Changing a minibinder against a Bacillaceae peptidase

The target is a peptidase S8/S53 domain-containing protein from Bacillaceae.

Target sequence: MKNKKYIYIALAISIILTGGFISYKKYNSYLDSGLYGKPLKQINADKILPYDKQITSKIAVIDTGVKLDNTFLEKSIIKQEYTDQMSQSSQQSHGTMVTGILTSNGNGHSGPGGLIPKSNILSIQTGTDLGMSSKQLIQAINIAIDNNVKIINISLGTTKDSPELQTVIKKALEKDITIVASAGNNGNSINYYPAAYEGVISVGSINEKKEISNSLNLSNINIFAPGENLLTTTANKKEQDYFTGNSAATPVITSIVAVMITENPNLTNSDIKSILVSSADTKTYKSNEIKIVNLKNALKKASIKNQKA

Starting binder sequence: MKDEVVEIKYKGVKVTYRMFIKSSNYAEVILETEDDIFIFASFTKKMAKKILANLEKSAKEFVDLVL

Modelled complex:
Amino acid sequence: MKNKKYIYIALAISIILTGGFISYKKYNSYLDSGLYGKPLKQINADKILPYDKQITSKIAVIDTGVKLDNTFLEKSIIKQEYTDQMSQSSQQSHGTMVTGILTSNGNGHSGPGGLIPKSNILSIQTGTDLGMSSKQLIQAINIAIDNNVKIINISLGTTKDSPELQTVIKKALEKDITIVASAGNNGNSINYYPAAYEGVISVGSINEKKEISNSLNLSNINIFAPGENLLTTTANKKEQDYFTGNSAATPVITSIVAVMITENPNLTNSDIKSILVSSADTKTYKSNEIKIVNLKNALKKASIKNQKA
Amino acid sequence: MKDEVVEIKYKGVKVTYRMFIKSSNYAEVILETEDDIFIFASFTKKMAKKILANLEKSAKEFVDLVL
């Protein structure tokens, strides 16, 4: 009978320790979830993002627009502009998912959370979730220029290279605007514009294992960022979902650019592109080198560049 | 991977949609016209199914609003 007391005490301790271990595992799984979890660790950003200071640069998002009544966007500073006739469209899902990565106000783990929640977003609704014309893309870039934005995010592209698109991209770059554009998800040898234009920052996506799709044209991609299963806002009032693709990786790079400019306002768009690439982690993938963004290294290089009064 | 291809003609414009459902939570939609743009857009599977279920209506809306 004396040994039964010690058996019950040992069982109770074992139950308490098992319960503690299960709770520890659940909490760590929660911390690794969402945009603030593993994606930030992959890019050496988990002690820097979400950025807690006011972003100084106005950022244009050229996309399908934003569903402004999403509750995770209620505190976000978003002005919505439209290209011709686009105020009539309610197909804003793609643009809402992109913008949520920038500036949503959730917890960033079980709900959406933006990387630069204290930012001024100019959302330019340029098409529907089915697409936009080259004419409207050109109009949107001109709207961005006329609004004195510092950064343009373009989470889409076209295979059509036109003189008019080249001209407006050159105009934006000459005004020292940084253009961050999706490289496209199609793995053929076809270039996607504006990402393929000289001076534009072309973005590709990695998964949680730092792997890329076999179908990507690697020669047209300057920099890689997390872009698989990113939790963000959707076009429903309280709805959230996972976002995958180069379109999801693009606003991650835009957030990093915004932080770089806030930390050093003297950076040119050429400096920003050069720093992103030169500070990146290099990984060999199928006999090719890819550049994965490293925020801590990028900020170190940005802090010493062009230190002028 | 399941490819859906739909071609319509509306108001004299030929529009080709190509949809690629690549995973449970990822699809790509490519729109092609004679003179203009593919959009390389990333979508959730839920959003892609919505677009697919209404392709003719969505194509007419695109022509009316975008082109």
């Amino acid at each position: 009978m004396k040994n039964k007391k010690y058996i019950y005490i040992a069982l109770a301790i074992s139950i308490i320790l098992t319960g503690g271990f299960i709770s520890y595992k659940k909490y760590n799984s929660y911390l690794d979830s969402g945009l603030y979890g593993k994606p930030l660790k992959q890019i050496n950003a988990d002690k820097i993002l979400p950025y807690d200071k006011q972003i100084t640069s106005k950022i244009a998002v050229i996309d399908t627009g934003v569903k402004l009544d999403n509750t995770f966007l209620e505190k976000s500073i978003i002005k919505q502009e439209y290209t011709d006739q686009m105020s009539q469209s309610s197909q804003q899902s793609h643009g809402t998912m992109v913008t949520g990565i920038l500036t949503s106000n959730g917890n960033g783990h079980s709900g959406p959370g933006g990387l630069i929640p204290k930012s001024n977003i100019l959302s330019i609704q340029t098409g529907t979730d089915l697409g936009m014309s080259s004419k409207q893309l050109i109009q949107a870039i001109n709207i961005a220029i006329d609004n004195n934005v510092k950064i343009i995010n373009i989470s889409l592209g076209t295979t059509k290279d036109s003189p008019e698109l080249q001209t407006v991209i050159k105009k934006a770059l000459e005004k020292d605007i940084t253009i961050v554009a999706s490289a496209g998800n199609n793995g053929n040898s076809i270039n996607y514009y504006p990402a393929a234009y000289e001076g534009v920052i072309s973005v590709g996506s990695i998964n949680e294992k730092k792997e890329i799709s076999n179908s990507l044209n690697l020669s047209n991609i300057n920099i890689f960022a997390p872009g698989e299963n990113l939790l963000t806002t959707t076009a429903n009032k309280k709805e959230q979902d996972y976002f995958t693709g180069n379109s999801a990786a693009t606003p991650v790079i835009t957030s990093i650019v915004a932080v770089m400019i806030t930390e050093n306002p003297n950076l040119t768009n050429s400096d920003i592109k050069s720093i992103l690439v030169s500070s990146a982690d290099t990984k060999t993938y199928k006999s090719n080198e890819i550049k994965i963004v490293n925020l801590k290294n990028a900020l170190k290089k940005a802090s010493i560049k062009n230190q002028k009064a | 991977m399941k490819d859906e291809v739909v071609e319509i003609k509306y108001k004299g414009v030929k529009v080709t949609y190509r949809m690629f459902i690549k995973s449970s939570n990822y699809a790509e939609v490519i729109l092609e016209t004679e003179d203009d743009i593919f959009i390389f857009a990333s979508f959730t599977k839920k959003m892609a199914k919505k677009i697919l279920a209404n392709l003719e209506k969505s194509a007419k809306e695109f022509v009316d609003l975008v082109l």

All structures and effects on binding here are a prediction model's judgments, not measurements.

For Y26R, the model expects binding to fall sharply from the starting design, our first baseline. Tyr26, on the binder's third strand, hydrogen-bonds to target Asn185 and rests against Thr244. With arginine, the binder cannot be placed reliably, which suggests that a flexible, charged chain is a poor substitute for the ring.

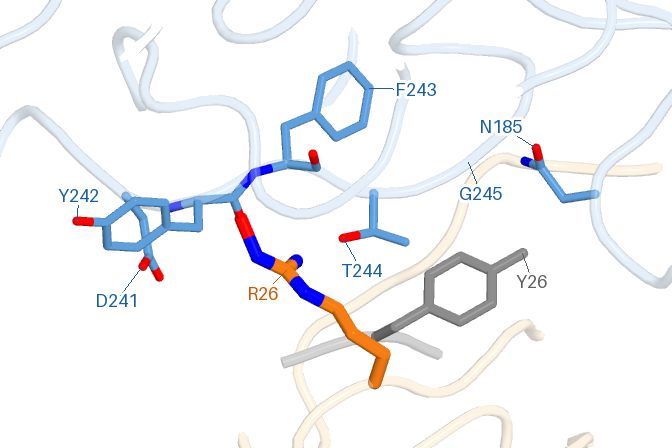
Y26R near target Asn185 and Thr244, with the old side chain gray, the new one orange and target residues blue. The close-ups each come from a single predicted structure, whose polar contacts are dashed; the text follows the consensus of the predictions, so the two can differ.

Predicted binding with I37H, M47N and L65Y together worsens. In the baseline, binder Ile37 grazes target Gly157 and Thr158, Met47 lies against target Ser93 and Met97, and Leu65 meets target Gln88 and Ser89. The variant has no dependable bound structure. Making these hydrophobic positions more polar may cost packing, but no single change can be blamed.

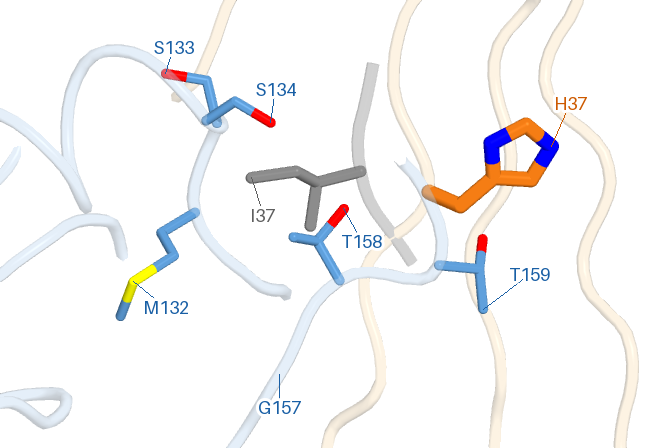
I37H beside target Gly157, Thr158 and Thr159.

The affinity prediction for S42G shows no real departure from the baseline, so serine stays. On the binder's fourth strand, Ser42 hydrogen-bonds to target Asn185 and the Thr244 backbone and touches Phe243. Glycine makes only faint contact, but the backbone of binder Ala41 gains hydrogen bonds to target His94 and Ser247, which may compensate.

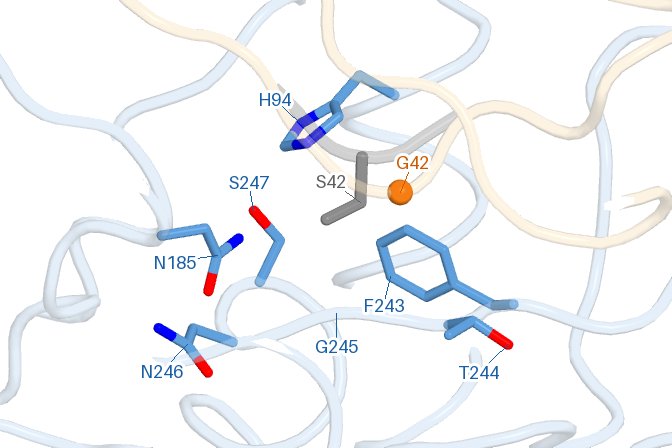
S42G among target His94, Asn185, Phe243 and Thr244.

Were the binder to take on N25H, D35S and D36T, the predicted result would be a large loss of binding. Binder Asn25 hydrogen-bonds to target Asn229, the Asp35 backbone to target Lys160, and Asp36 to target Ser134. The model finds no convincing placement for the variant. Disturbing these polar links is a plausible cause, though their effects cannot be separated.

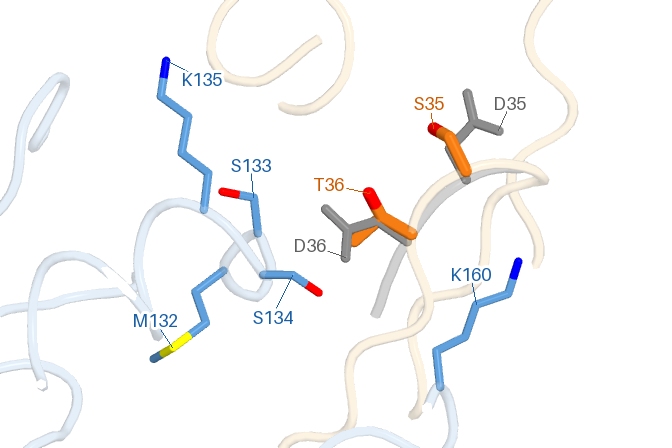
D35S and D36T near target Ser134 and Lys160.

In a word, the prediction for F40I is neutral. Phe40, on the binder's fourth strand, lies against target Asn186 and Tyr192, whereas isoleucine meets target His94, Asp129, Leu130 and Gly131. One patch of packing seems to be traded for another of similar worth, and the baseline stands.

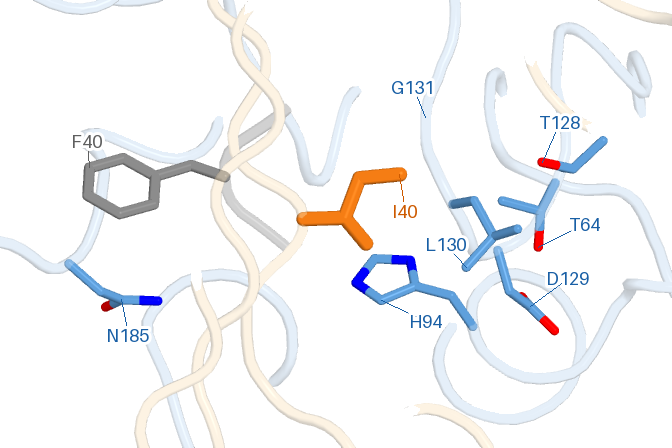
F40I with target His94, Asp129, Leu130 and Gly131.

For V66I, the model expects binding to fall. Val66, on the binder's second helix, sits against target Met86, Met132 and Ser133. Isoleucine's extra carbon may crowd that spot in this design, but the variant's placement is too uncertain to tell.

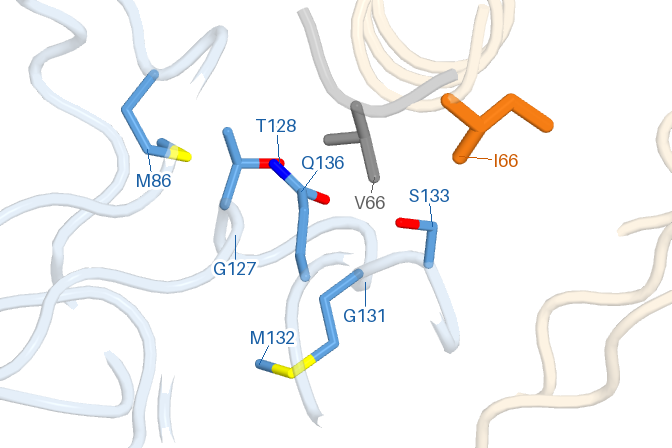
V66I near target Met86, Met132 and Ser133.

Predicted binding with L31V, F62Y and V66I together improves, and this variant becomes the baseline. On the binder's second helix, Tyr62 keeps phenylalanine's packing against target Gly131 and Met132 and adds a hydrogen bond to the Met132 backbone. Binder Val31 only brushes target Leu130, where leucine had packed, and Ile66 also makes light contact. Elsewhere, binder Tyr17 gains a hydrogen bond to the target's Leu130 backbone and Asp36 gains one to target Thr158, while Ser58, Glu61 and Leu65 of the binder lose contacts. The new hydroxyl is an appealing explanation, but F62Y is never tried alone. Notice that V66I, unfavorable by itself, is carried forward in this company.

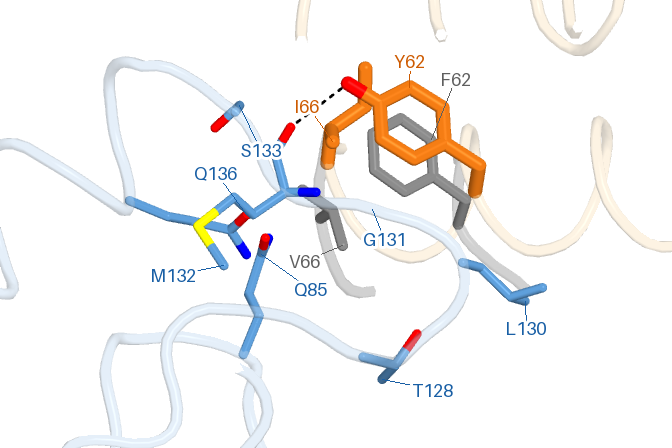
F62Y and V66I along target Gln85, Gly131, Met132 and Ser133.

The affinity prediction for F40L shows a large improvement over the baseline, and the change is kept. In the baseline, binder Phe40 now lies against target Gly131, Met132 and Leu156. Leucine keeps Leu156 and reaches target Thr64, His94 and Asp129, while binder Lys46 forms a salt bridge with target Glu239. Its compact, forked tip probably fits here better than a flat ring. Isoleucine brought no such gain, so either the branch point or the different baseline may matter.

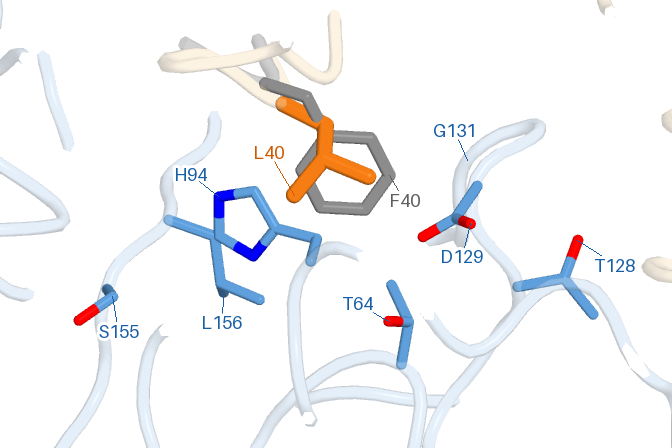
F40L among target Thr64, His94, Asp129 and Leu156.

Were the binder to take on S42F, the expected result would be a steep loss of binding. Serine's contact with target Phe243 and hydrogen bond to the Thr244 backbone give way to a ring against target Asp129. Binder Phe43 loses its own contact with Asp129, and the Lys46 salt bridge disappears. Since glycine was tolerated earlier, bulk is a likelier problem than the missing hydroxyl.

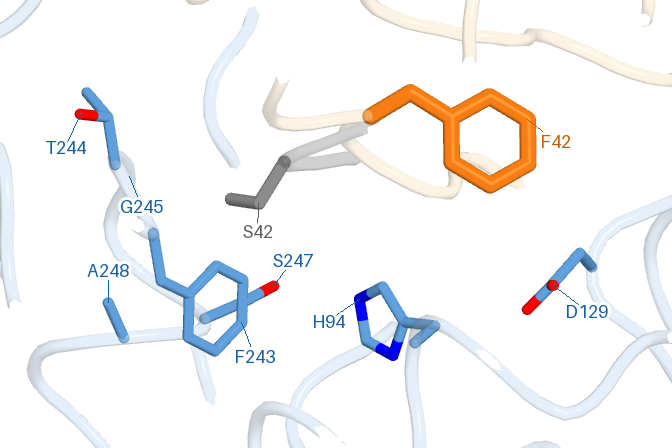
S42F near target Asp129, Phe243 and Thr244.

Summed up in a word, the prediction for E61I is worse. On the binder's second helix, both glutamate and isoleucine lean on target Leu130, so the contacts do not explain the decline. Glutamate stays.

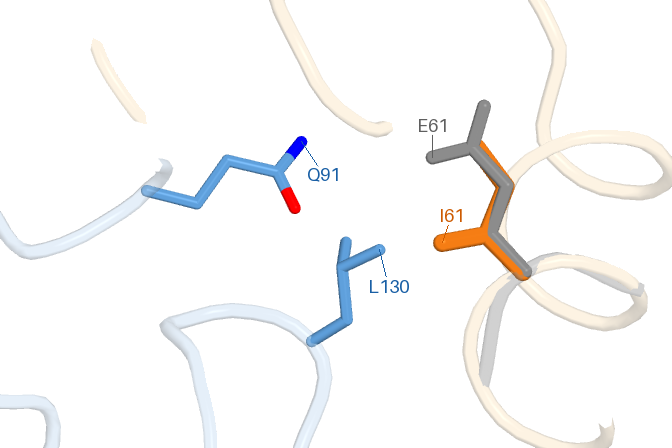
E61I beside target Gln91 and Leu130.

For F38N, the model expects binding to fall sharply. Phe38, on the binder's fourth strand, nestles among target Met132, Ser133, Leu156, Gly157 and Thr158. Asparagine keeps only Met132 and Ser133, adding a hydrogen bond to the Met132 backbone, and binder Asp36 loses its bond to target Thr158. The new polar link apparently cannot replace the ring's broad packing.

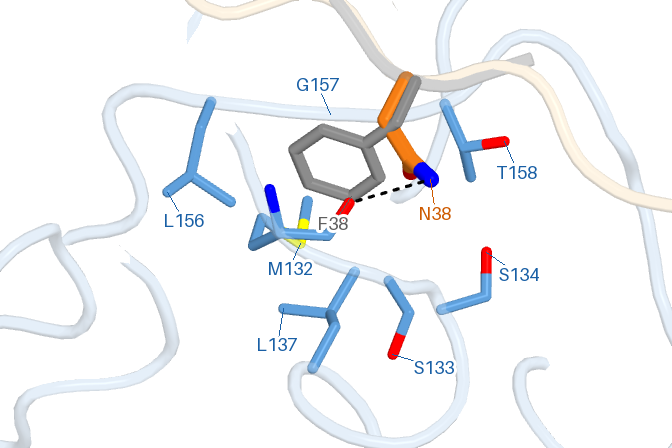
F38N among target Met132, Ser133, Leu156 and Thr158.

Predicted binding with F38S worsens. Serine also hydrogen-bonds to the target's Met132 backbone, but the ring's packing is gone, and binder Asp36 again lets go of target Thr158. Both variants point to a need for hydrophobic bulk here, although the contacts do not show why serine costs less than asparagine.

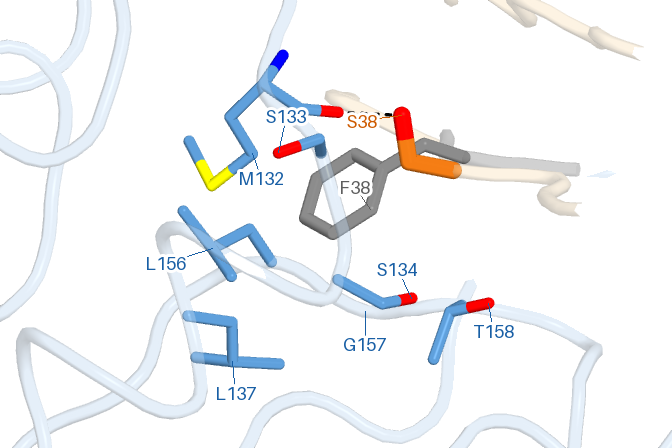
F38S among target Met132, Leu137, Leu156 and Thr158.

The affinity prediction for D36G shows a large decline from the baseline. Asp36, on the binder's fourth strand, hydrogen-bonds to target Thr158 and to both the side chain and backbone of Ser134. Glycine merely skims target Thr158, Thr159 and Lys160. The binder shifts, losing the bond from Tyr26 to target Asn185 and the backbone pairing of Ile39 with target Gly157, so aspartate seems to anchor the strand.

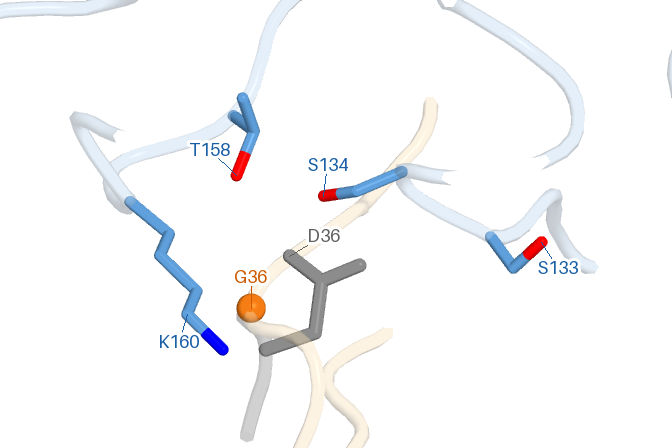
D36G near target Ser134, Thr158 and Lys160.

Were the binder to take on D36E, the predicted result would be a loss of binding. Glutamate preserves the charge and the hydrogen bonds to target Ser134 and Thr158, and adds packing against Ser133, Ser134 and Lys160. These contacts do not account for the loss, though a longer, more flexible chain may be harder to hold in place.

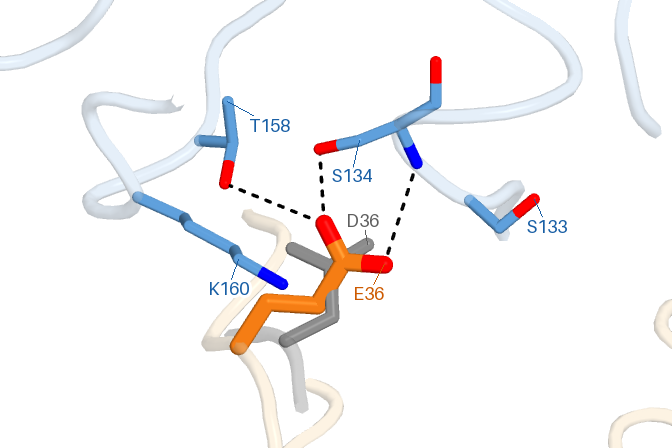
D36E near target Ser133, Ser134, Thr158 and Lys160.

In a word, the prediction for A41P is better, and the change is kept. On the binder's fourth strand, proline retains alanine's backbone hydrogen bond to target His94 and adds packing against Leu156. Binder Asp36 gains packing with target Ser134, while Glu61 leaves target Leu130. Proline often disrupts strands, but here its ring may fill a small space and stiffen a backbone that already has a suitable shape.

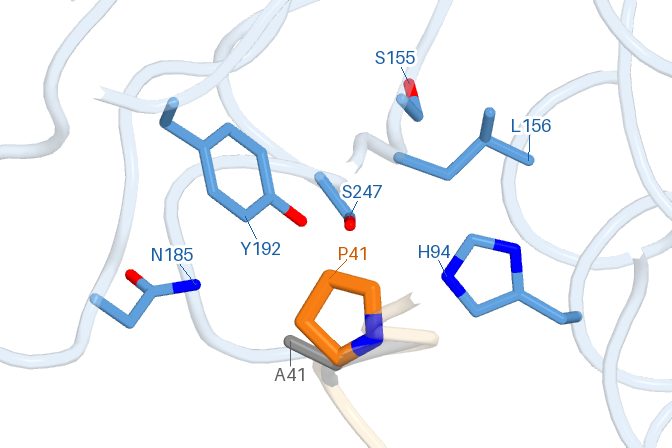
A41P beside target His94 and Leu156.

This variant is the best overall. It carries L31V, F40L, A41P, F62Y and V66I, has a confidently modelled interface, and is predicted to bind far better than the starting design.

Final binder sequence: MKDEVVEIKYKGVKVTYRMFIKSSNYAEVIVETEDDIFILPSFTKKMAKKILANLEKSAKEYVDLIL

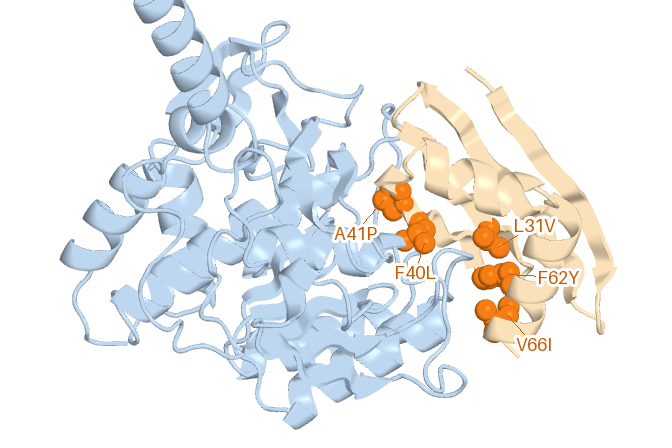
The final complex, with the target pale blue, the binder pale orange and the side chains that differ from the start as orange spheres.

The predictions favor a binder whose fourth strand carries the interface, pairing its backbone with target Gly157 and Thr159. Along that strand, they prefer aspartate at 36 for hydrogen bonds to target Ser134 and Thr158, a large hydrophobic ring at 38 between target Met132 and Leu156, leucine at 40 and proline at 41 by target His94 and Leu156, and a small residue at 42. Around it, they favor keeping binder Tyr26 against target Asn185 and, less certainly, a tyrosine at 62 that reaches the target's Met132 backbone. They argue against arginine at binder position 26, removing or lengthening the side chain at 36, small polar residues at 38, bulk at 42 and isoleucine at 61.